An arginine on a strand of the target, a phage associated protein from Neisseria, lay where the heavy chain (HC) and light chain (LC) of an antibody Fv converged. None of the binders described here was made or assayed, and their structures and binding effects are predictions.

Target: METEYVYHDAVLLKAALAGRVFSLNVWLYPVYYPGGKEVRFEFEGCTDVSVFEHWLRQYAAVCVEDGDDECGLRVEGLAITGREGGLFTARFACDYLPVLRFNFSVLRETV

Starting design: VH: QVQLVQSGAEVKKPGASVKVSCKAFGYTFTSFRIHWVRQAPGQGLEWVGWISTYRGKTNYAQKFQGRVTMTRDTSISTAYMELSRLRSDDTAVYYCARIEPGIYSLAIWGQGTMVTVSS VL: DIQMTQSPSSVSASVGDRVTIACRASESVNTNLNWYQQRPGKAPQLLIYAASDLHSGVPSRFSGSGSGTDFTLTINSLQPEDFATYYCQQDFSYPYTFGGGTKLEIK

The predicted pose of the binder on its target:
């Protein structure tokens, strides 16, 4: 399953892992989506959740380092590629953090 | 066409500073970080750090902490790397680089700037 | 820091040969592993990203494999333009780090 949005000037509002479900709340920029648009991506069936531990620690540290500033990181992009066995690979890039790459089985979007 | 164009070669004495520029073309400059990577003659590649072009925040490899300063001027779509208290082992080609959308690996590179430090 | 160790440091080969270059990370980088080709006097060019995915325009004679700590770049049927230096690079964790390089020379 592939999802294409214009991520130019988009903002990461929240990232979290609960069990094997990794989630991203992204605010899509009003120039491209009138009135702005928040999309929640839920990546279900993540096959190796250990990849998120390091990334999420860095994510949390960025928020703490900025004090109580809103933890909104500029999104550089999100890409999803199909794999064998009904799996997908996601690649997510945002400001400050290394690129996050992970495998999952189901993507759900909530607008 | 996305392109990064760097300033020309520099010759410096030990103890001086150098400031290399990297001008971005063909995209919205504030949408992507600029990374800096150097290469001493006949040697491998070494990551120096990045600057967030949107916020101006930086992340430096520990080896360069205290000597490197990265800045940007969003009005002219240009990133800068300044290295102070130069030593002869700072002689290198300095590259700026950016990720490519879709793959998010460093695929877009400037042509490099040779900095020579000699007494 | 994650150390990237490449082997061999140099290799001599002939046009048409098959060459394999190894890269080992000191700790897991999952599939956050890139391969670059660099010709003398030029910036590095991305060949392989995400351990095994060919960058656009890269000939199919190049392939990458591995995950975790052990990775390989394979060049099947070497061509004259393939004589260059090759670097692996991890983008899993800061600082980003490169292997020491493998110089591929004509025999």
């Amino acid at each position: 399953m592939e999802t294409e949005y214009v991520y130019h000037d988009a903002v990461l509002l929240k990232a979290a892992l609960a069990g094997r479900v990794f989630s991203l709340n992204v605010w899509l920029y009003p120039v491209y989506y009138p009135g702005g648009k928040e999309v929640r991506f839920e990546f279900e069936g993540c096959t190796d959740v250990s990849v998120f531990e390091h990334w999420l620690r860095q994510y949390a540290a960025v928020c703490v380092e900025d004090g109580d500033d809103e933890c909104g990181l500029r999104v550089e992009g999100l890409a999803i590629t199909g794999r064998e066995g009904g799996l997908f690979t996601a690649r997510f890039a945002c400001d400050y953090l290394p690129v996050l790459r992970f495998n999952f089985s189901v993507l759900r979007e909530t607008v | 066409q996305v392109q990064l164009v760097q300033s020309g070669a520099e010759v410096k004495k030990p103890g001086a500073s150098v400031k290399v520029s990297c001008k971005a073309f063909g995209y919205t400059f504030t949408s992507f970080r600029i990374h800096w990577v150097r290469q001493a003659p006949g040697q491998g590649l070494e990551w120096v750090g990045w600057i967030s072009t949107y916020r101006g925040k930086t992340n430096y490899a520990q080896k360069f902490q205290g000597r490197v300063t990265m800045t940007r001027d969003t009005s002219i779509s240009t990133a800068y790397m300044e290295l102070s208290r130069l030593r002869s082992d700072d002689t290198a080609v300095y590259y700026c680089a950016r990720i490519e959308p879709g793959i998010y690996s460093l695929a877009i590179w400037g042509q490099g700037t040779m900095v020579t430090v000699s007494s | 820091d994650i150390q990237m160790t490449q082997s061999p440091s140099s290799v001599s080969a002939s046009v048409g040969d098959r060459v394999t270059i190894a890269c080992r990370a000191s700790e897991s980088v999952n599939t956050n592993l890139n391969w670059y080709q660099q010709r003398p006097g030029k910036a590095p060019q991305l060949l392989i990203y995400a351990a095994s995915d060919l960058h656009s325009g890269v000939p199919s004679r190049f392939s990458g494999s591995g995950s975790g700590t052990d990775f390989t770049l394979t060049i099947n049927s070497l061509q004259p333009e393939d004589f260059a230096t090759y670097y692996c690079q991890q983008d899993f964790s800061y600082p980003y780090t490169f292997g020491g390089g493998t110089k591929l020379e004509i025999k």

Numbering is sequential along each chain, and binder residues are marked HC or LC. That arginine, target Arg101, met CDR-H3 and all three LC CDRs. Elsewhere, the antibody gathered around target Glu76 and the loop from Asp95 to Val99.

## Design 1: HC Ile103

Glutamine in place of HC Ile103 reduced predicted binding. The isoleucine had made a backbone hydrogen bond to target Arg101. Glutamine could in principle do likewise, and the variant had no reliable pose, so the loss went unexplained.

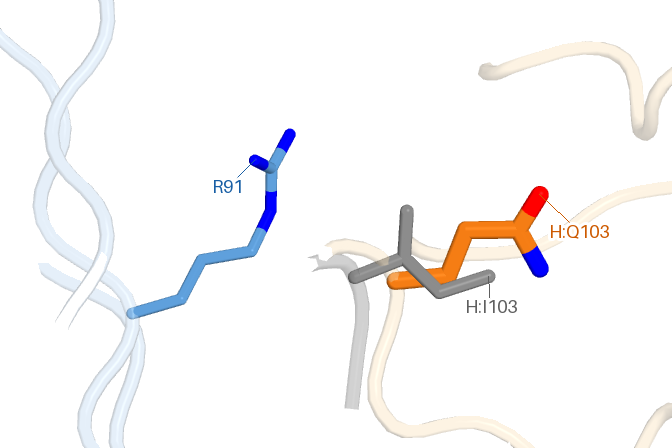
Glutamine (orange) in place of HC Ile103 (gray), with target Arg91 (blue). Throughout, dashed lines are the polar contacts of just the one model drawn; the text counts only contacts that most of the models share.

## Design 2: HC Tyr104

Tryptophan in place of HC Tyr104 was computed to be unfavorable. Tyrosine had rested against target Gly77, Arg91, Ala93 and Val99 while hydrogen bonding to the Leu78 backbone. The new arrangement was uncertain, but a larger ring lacking the hydroxyl probably fitted less well.

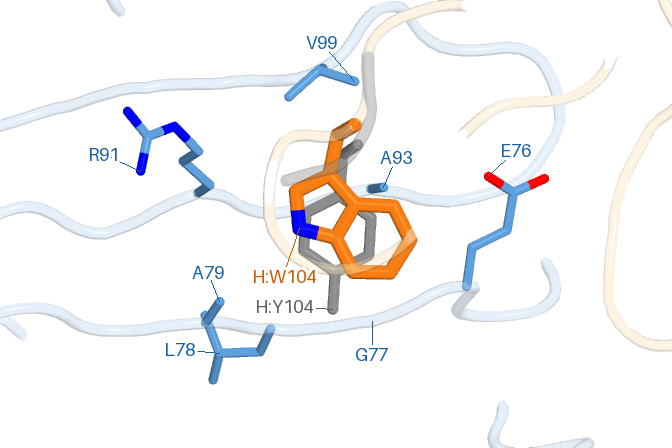
Tryptophan in place of HC Tyr104, with target Gly77, Leu78, Arg91, Ala93 and Val99.

## Design 3: LC Asn32

With tryptophan in place of LC Asn32, the modelled interaction got weaker. Asparagine had hydrogen bonded to the target Val99 backbone and lain against Arg101. No dependable pose emerged; the indole may have been too bulky.

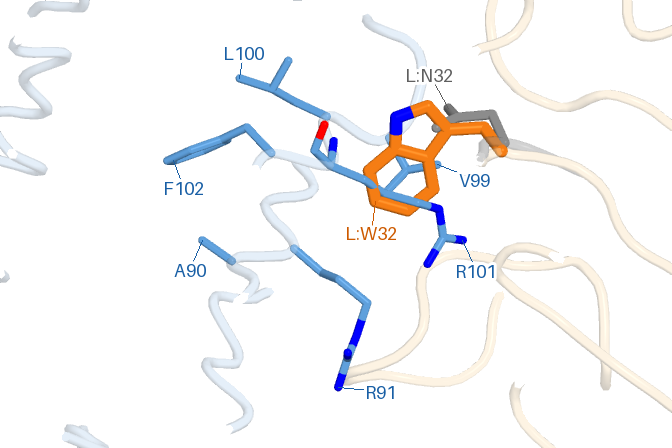
Tryptophan in place of LC Asn32, overlaid on the parent pose, with target Val99 and Arg101.

## Design 4: HC Ser105

Aspartate in place of HC Ser105 came out behind in the prediction. Serine had hydrogen bonded to target Arg101. A carboxylate might seem a natural partner, but the variant could not be placed reliably. LC Asp91 already paired with that arginine, perhaps leaving little room for another acid.

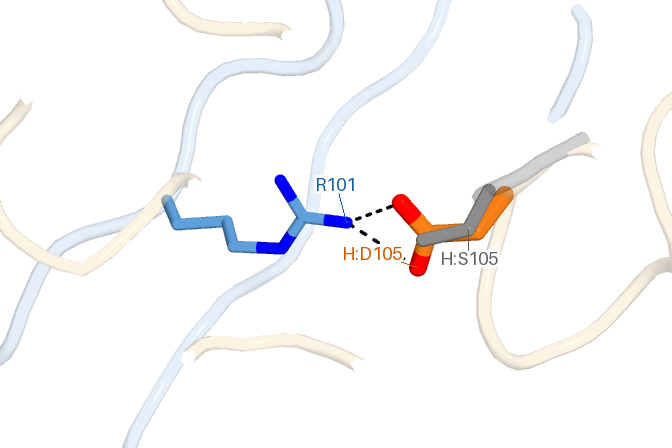
Aspartate in place of HC Ser105, with target Arg101.

## Design 5: LC Asn30

Tyrosine in place of LC Asn30 greatly improved predicted binding. Asparagine had touched only target Val51. Tyrosine spread across Asp48, Ser50 and Val51 and hydrogen bonded to the side chain and backbone of Ser50. Its reach and polar tip apparently suited this helical patch, and the design became the parent sequence.

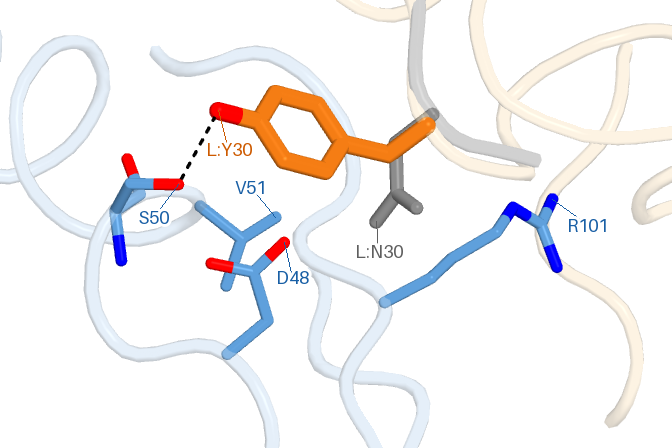
Tyrosine in place of LC Asn30, with target Asp48, Ser50 and Val51.

## Design 6: LC Asp53

Serine in place of LC Asp53 scored far below the new parent sequence. Aspartate had formed a salt bridge with target Arg83. Although the variant's geometry was uncertain, a neutral serine could not supply that charge pairing, a likely reason for the drop.

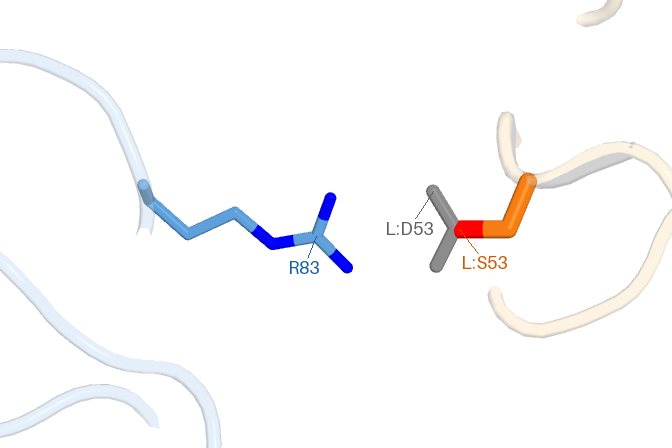
Serine in place of LC Asp53, overlaid on the parent pose, with target Arg83.

## Design 7: LC Phe92

Tyrosine in place of LC Phe92 was computed to be strongly unfavorable. The ring stayed against target His54 and added packing on Val51 and a hydrogen bond to its backbone. However, LC Asn32 lost contact with target Arg101, suggesting that accommodating the hydroxyl disturbed its surroundings.

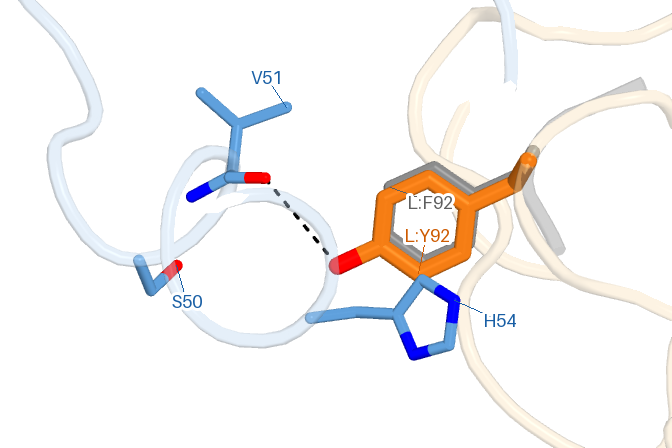
Tyrosine in place of LC Phe92, with target Val51 and His54.

## Design 8: HC Arg55

Lysine in place of HC Arg55 left predicted binding essentially unchanged, and was not carried forward. It still lay against target Tyr96, but lost the salt bridge to Asp66 and the hydrogen bond to the Gly72 backbone. Those polar contacts seemed dispensable.

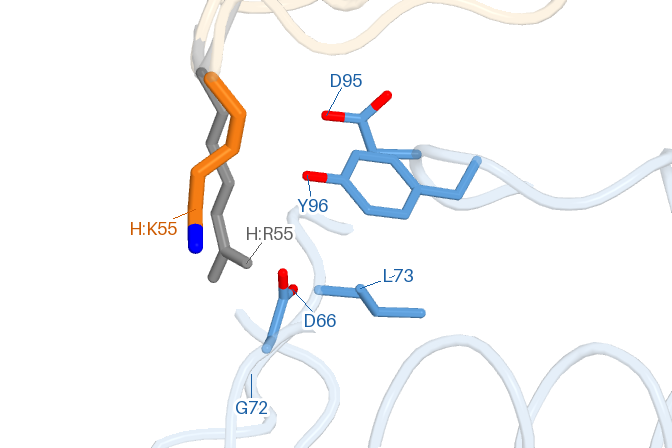
Lysine in place of HC Arg55, with target Asp66, Gly72 and Tyr96.

## Design 9: HC Arg33

Serine in place of HC Arg33 scored about level with the parent sequence, which was retained. Arginine had formed salt bridges with target Glu76 and Asp95, bonded to the Cys94 and Leu97 backbones, and touched Tyr96. Serine kept the backbone hydrogen bond to Glu76 and bonded to Asp95, while LC Tyr94 lost its bond to target Tyr96. The contacts did not explain this tolerance.

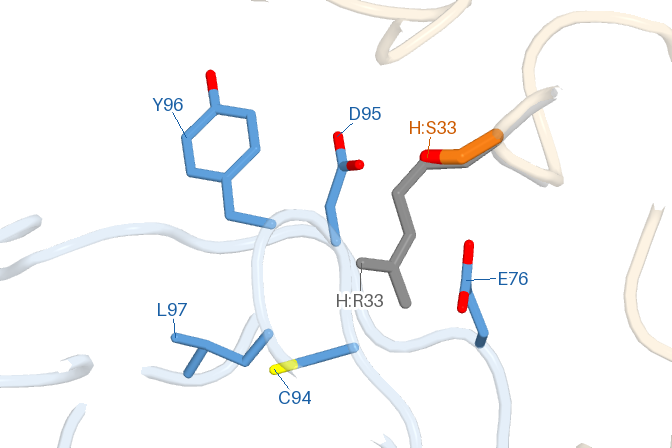
Serine in place of HC Arg33, with target Glu76 and Cys94 through Leu97.

## Design 10: LC Ala50

Tryptophan in place of LC Ala50 made the modelled interaction much weaker. Alanine had sat against target Arg101. The variant lacked a trustworthy pose, but crowding of that arginine was a plausible cause.

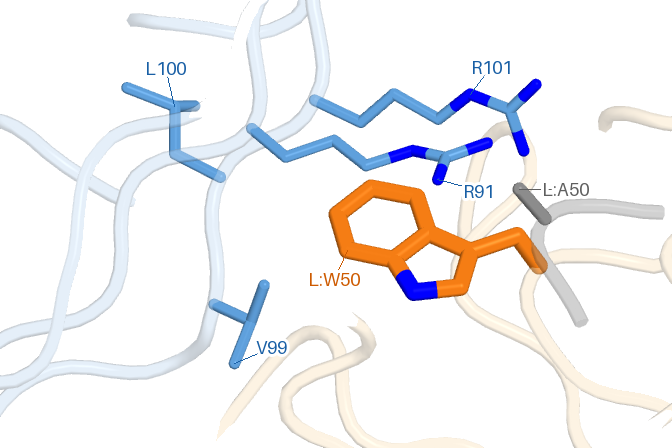
Tryptophan in place of LC Ala50, with target Arg91, Val99 and Arg101.

## Design 11: LC Phe92

Glutamate in place of LC Phe92 sharply reduced predicted binding. The ring that had met target His54 was gone, and no clear arrangement replaced it. Together with the tyrosine result, this suggested a preference for a nonpolar ring.

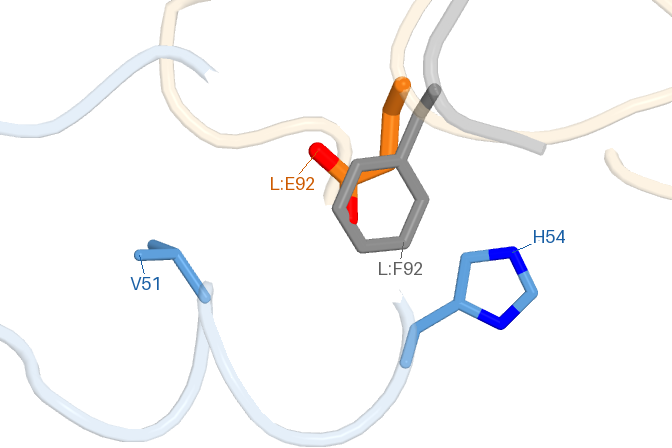
Glutamate in place of LC Phe92, with target Val51 and His54.

## Design 12: HC Phe32

Arginine in place of HC Phe32 scored below the parent sequence. Like phenylalanine, it leaned against target Glu76, forming no salt bridge despite the opposite charge. Neighboring HC Ser31 lost its hydrogen bond to target His8, which may have contributed.

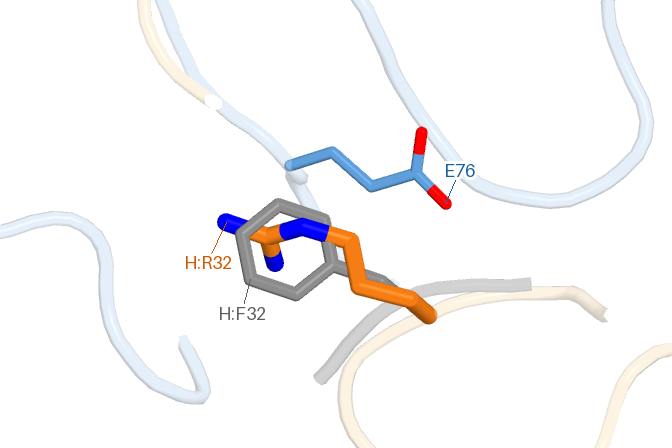
Arginine in place of HC Phe32, with target Glu76.

## Design 13: LC Tyr94

Valine in place of LC Tyr94 came out far behind in the prediction. Tyrosine had covered target Tyr96, Leu97 and Pro98, hydrogen bonding to the loop's backbone. Valine, apparently too short, only grazed Gln58 and Pro98. New contacts from HC Trp50 to target Leu97 and HC Lys57 to target Asp66 did not compensate.

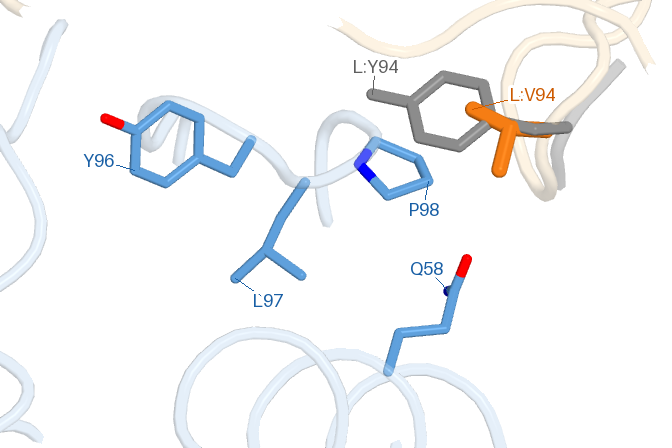
Valine in place of LC Tyr94, with target Gln58, Tyr96, Leu97 and Pro98.

## Design 14: HC Arg55

Phenylalanine in place of HC Arg55 was computed to be highly unfavorable. It lay against target Arg74 and Tyr96, without arginine's bonds to Asp66 and Gly72. LC Tyr96 gained packing on target Pro98, but hydrogen bonds from HC Tyr54 to target Arg74 and LC Tyr30 to the target Ser50 backbone disappeared. Since lysine was tolerated, positive charge or flexibility probably mattered.

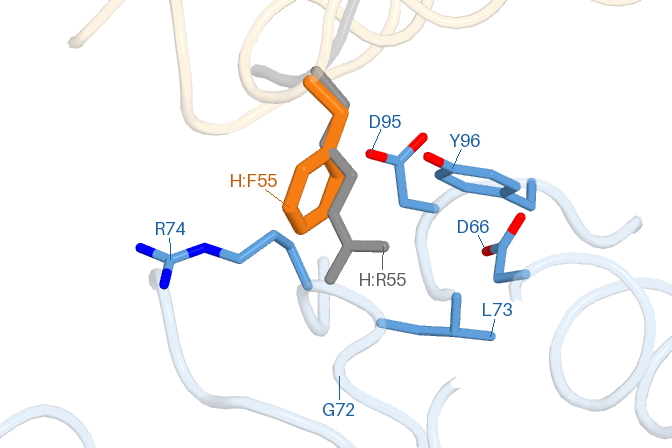
Phenylalanine in place of HC Arg55, with target Asp66, Gly72, Arg74 and Tyr96.

## Design 15: LC Tyr96

With valine in place of LC Tyr96, predicted binding was about the same, and the parent sequence stood. Tyrosine had merely brushed target Pro98 and Val99, and valine made no lasting contact. The position seemed peripheral, although LC Tyr94 lost its contacts with target Tyr96.

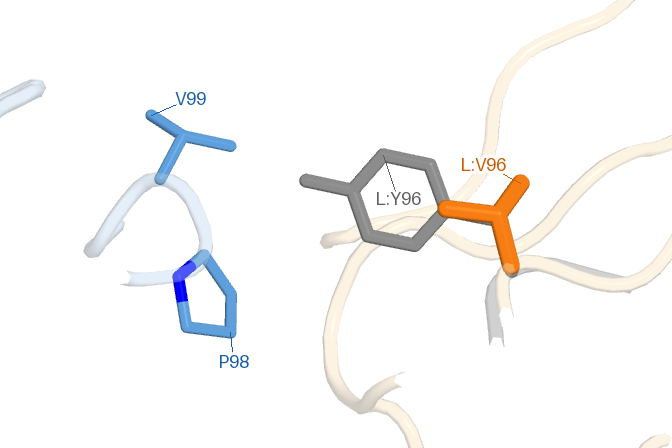
Valine in place of LC Tyr96, with target Pro98 and Val99.

## Design 16: LC Asn32

Aspartate in place of LC Asn32 greatly weakened the modelled interaction. It gained a salt bridge to target Arg101 but lost the hydrogen bond to the Val99 backbone. LC Ala50 also lost touch with target Arg101, while LC Tyr96 settled against target Pro98. Asparagine's amide, which can donate a hydrogen bond, seemingly mattered more than charge pairing.

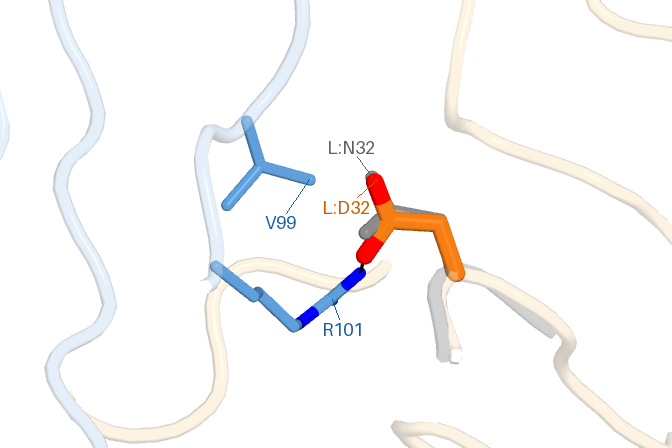
Aspartate in place of LC Asn32, with target Val99 and Arg101.

## Design 17: HC Pro101

Aspartate in place of HC Pro101 came out ahead in the prediction and was carried forward. Proline had made no consistent target contact, aspartate only skimmed target Glu76, and LC Asp91 lost its packing against target Val99. These contacts did not explain the gain; altered CDR-H3 flexibility was one possibility.

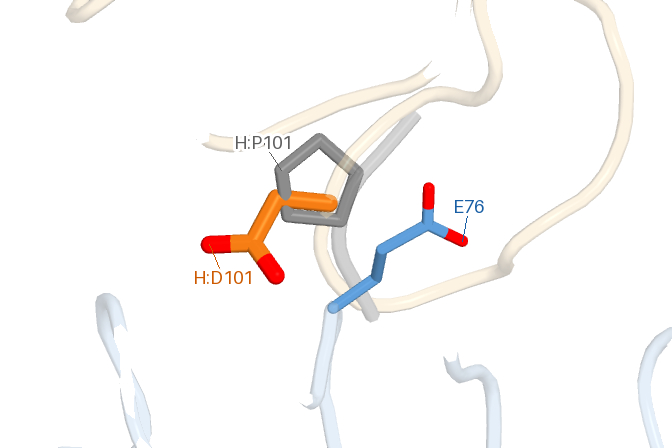
Aspartate in place of HC Pro101, with target Glu76.

## What the predictions favored

The best design combined LC Tyr30 with HC Asp101 and scored far above the start.

Final design: VH: QVQLVQSGAEVKKPGASVKVSCKAFGYTFTSFRIHWVRQAPGQGLEWVGWISTYRGKTNYAQKFQGRVTMTRDTSISTAYMELSRLRSDDTAVYYCARIEDGIYSLAIWGQGTMVTVSS VL: DIQMTQSPSSVSASVGDRVTIACRASESVYTNLNWYQQRPGKAPQLLIYAASDLHSGVPSRFSGSGSGTDFTLTINSLQPEDFATYYCQQDFSYPYTFGGGTKLEIK

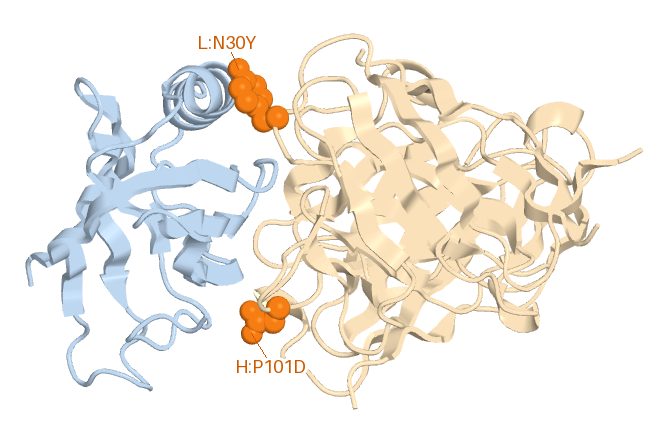
The final complex, with the target pale blue, the binder pale orange, and LC Tyr30 and HC Asp101 as orange spheres.

The predictions favored tyrosines that both packed and hydrogen bonded: LC Tyr30 at target Ser50, LC Tyr94 along target Tyr96 to Pro98, and HC Tyr104 by target Leu78. They also preferred phenylalanine at LC 92 and HC 32, an acid at LC 53 facing target Arg83, a flexible cation at HC 55, and aspartate over proline at HC 101. HC 33 and LC 96 tolerated smaller residues, whereas HC Ile103 was better retained.

Around target Arg101, the predictions favored the compact, neutral LC Asn32, LC Ala50 and HC Ser105. Bulky rings and additional acids were the substitutions to avoid there, even when a new salt bridge formed.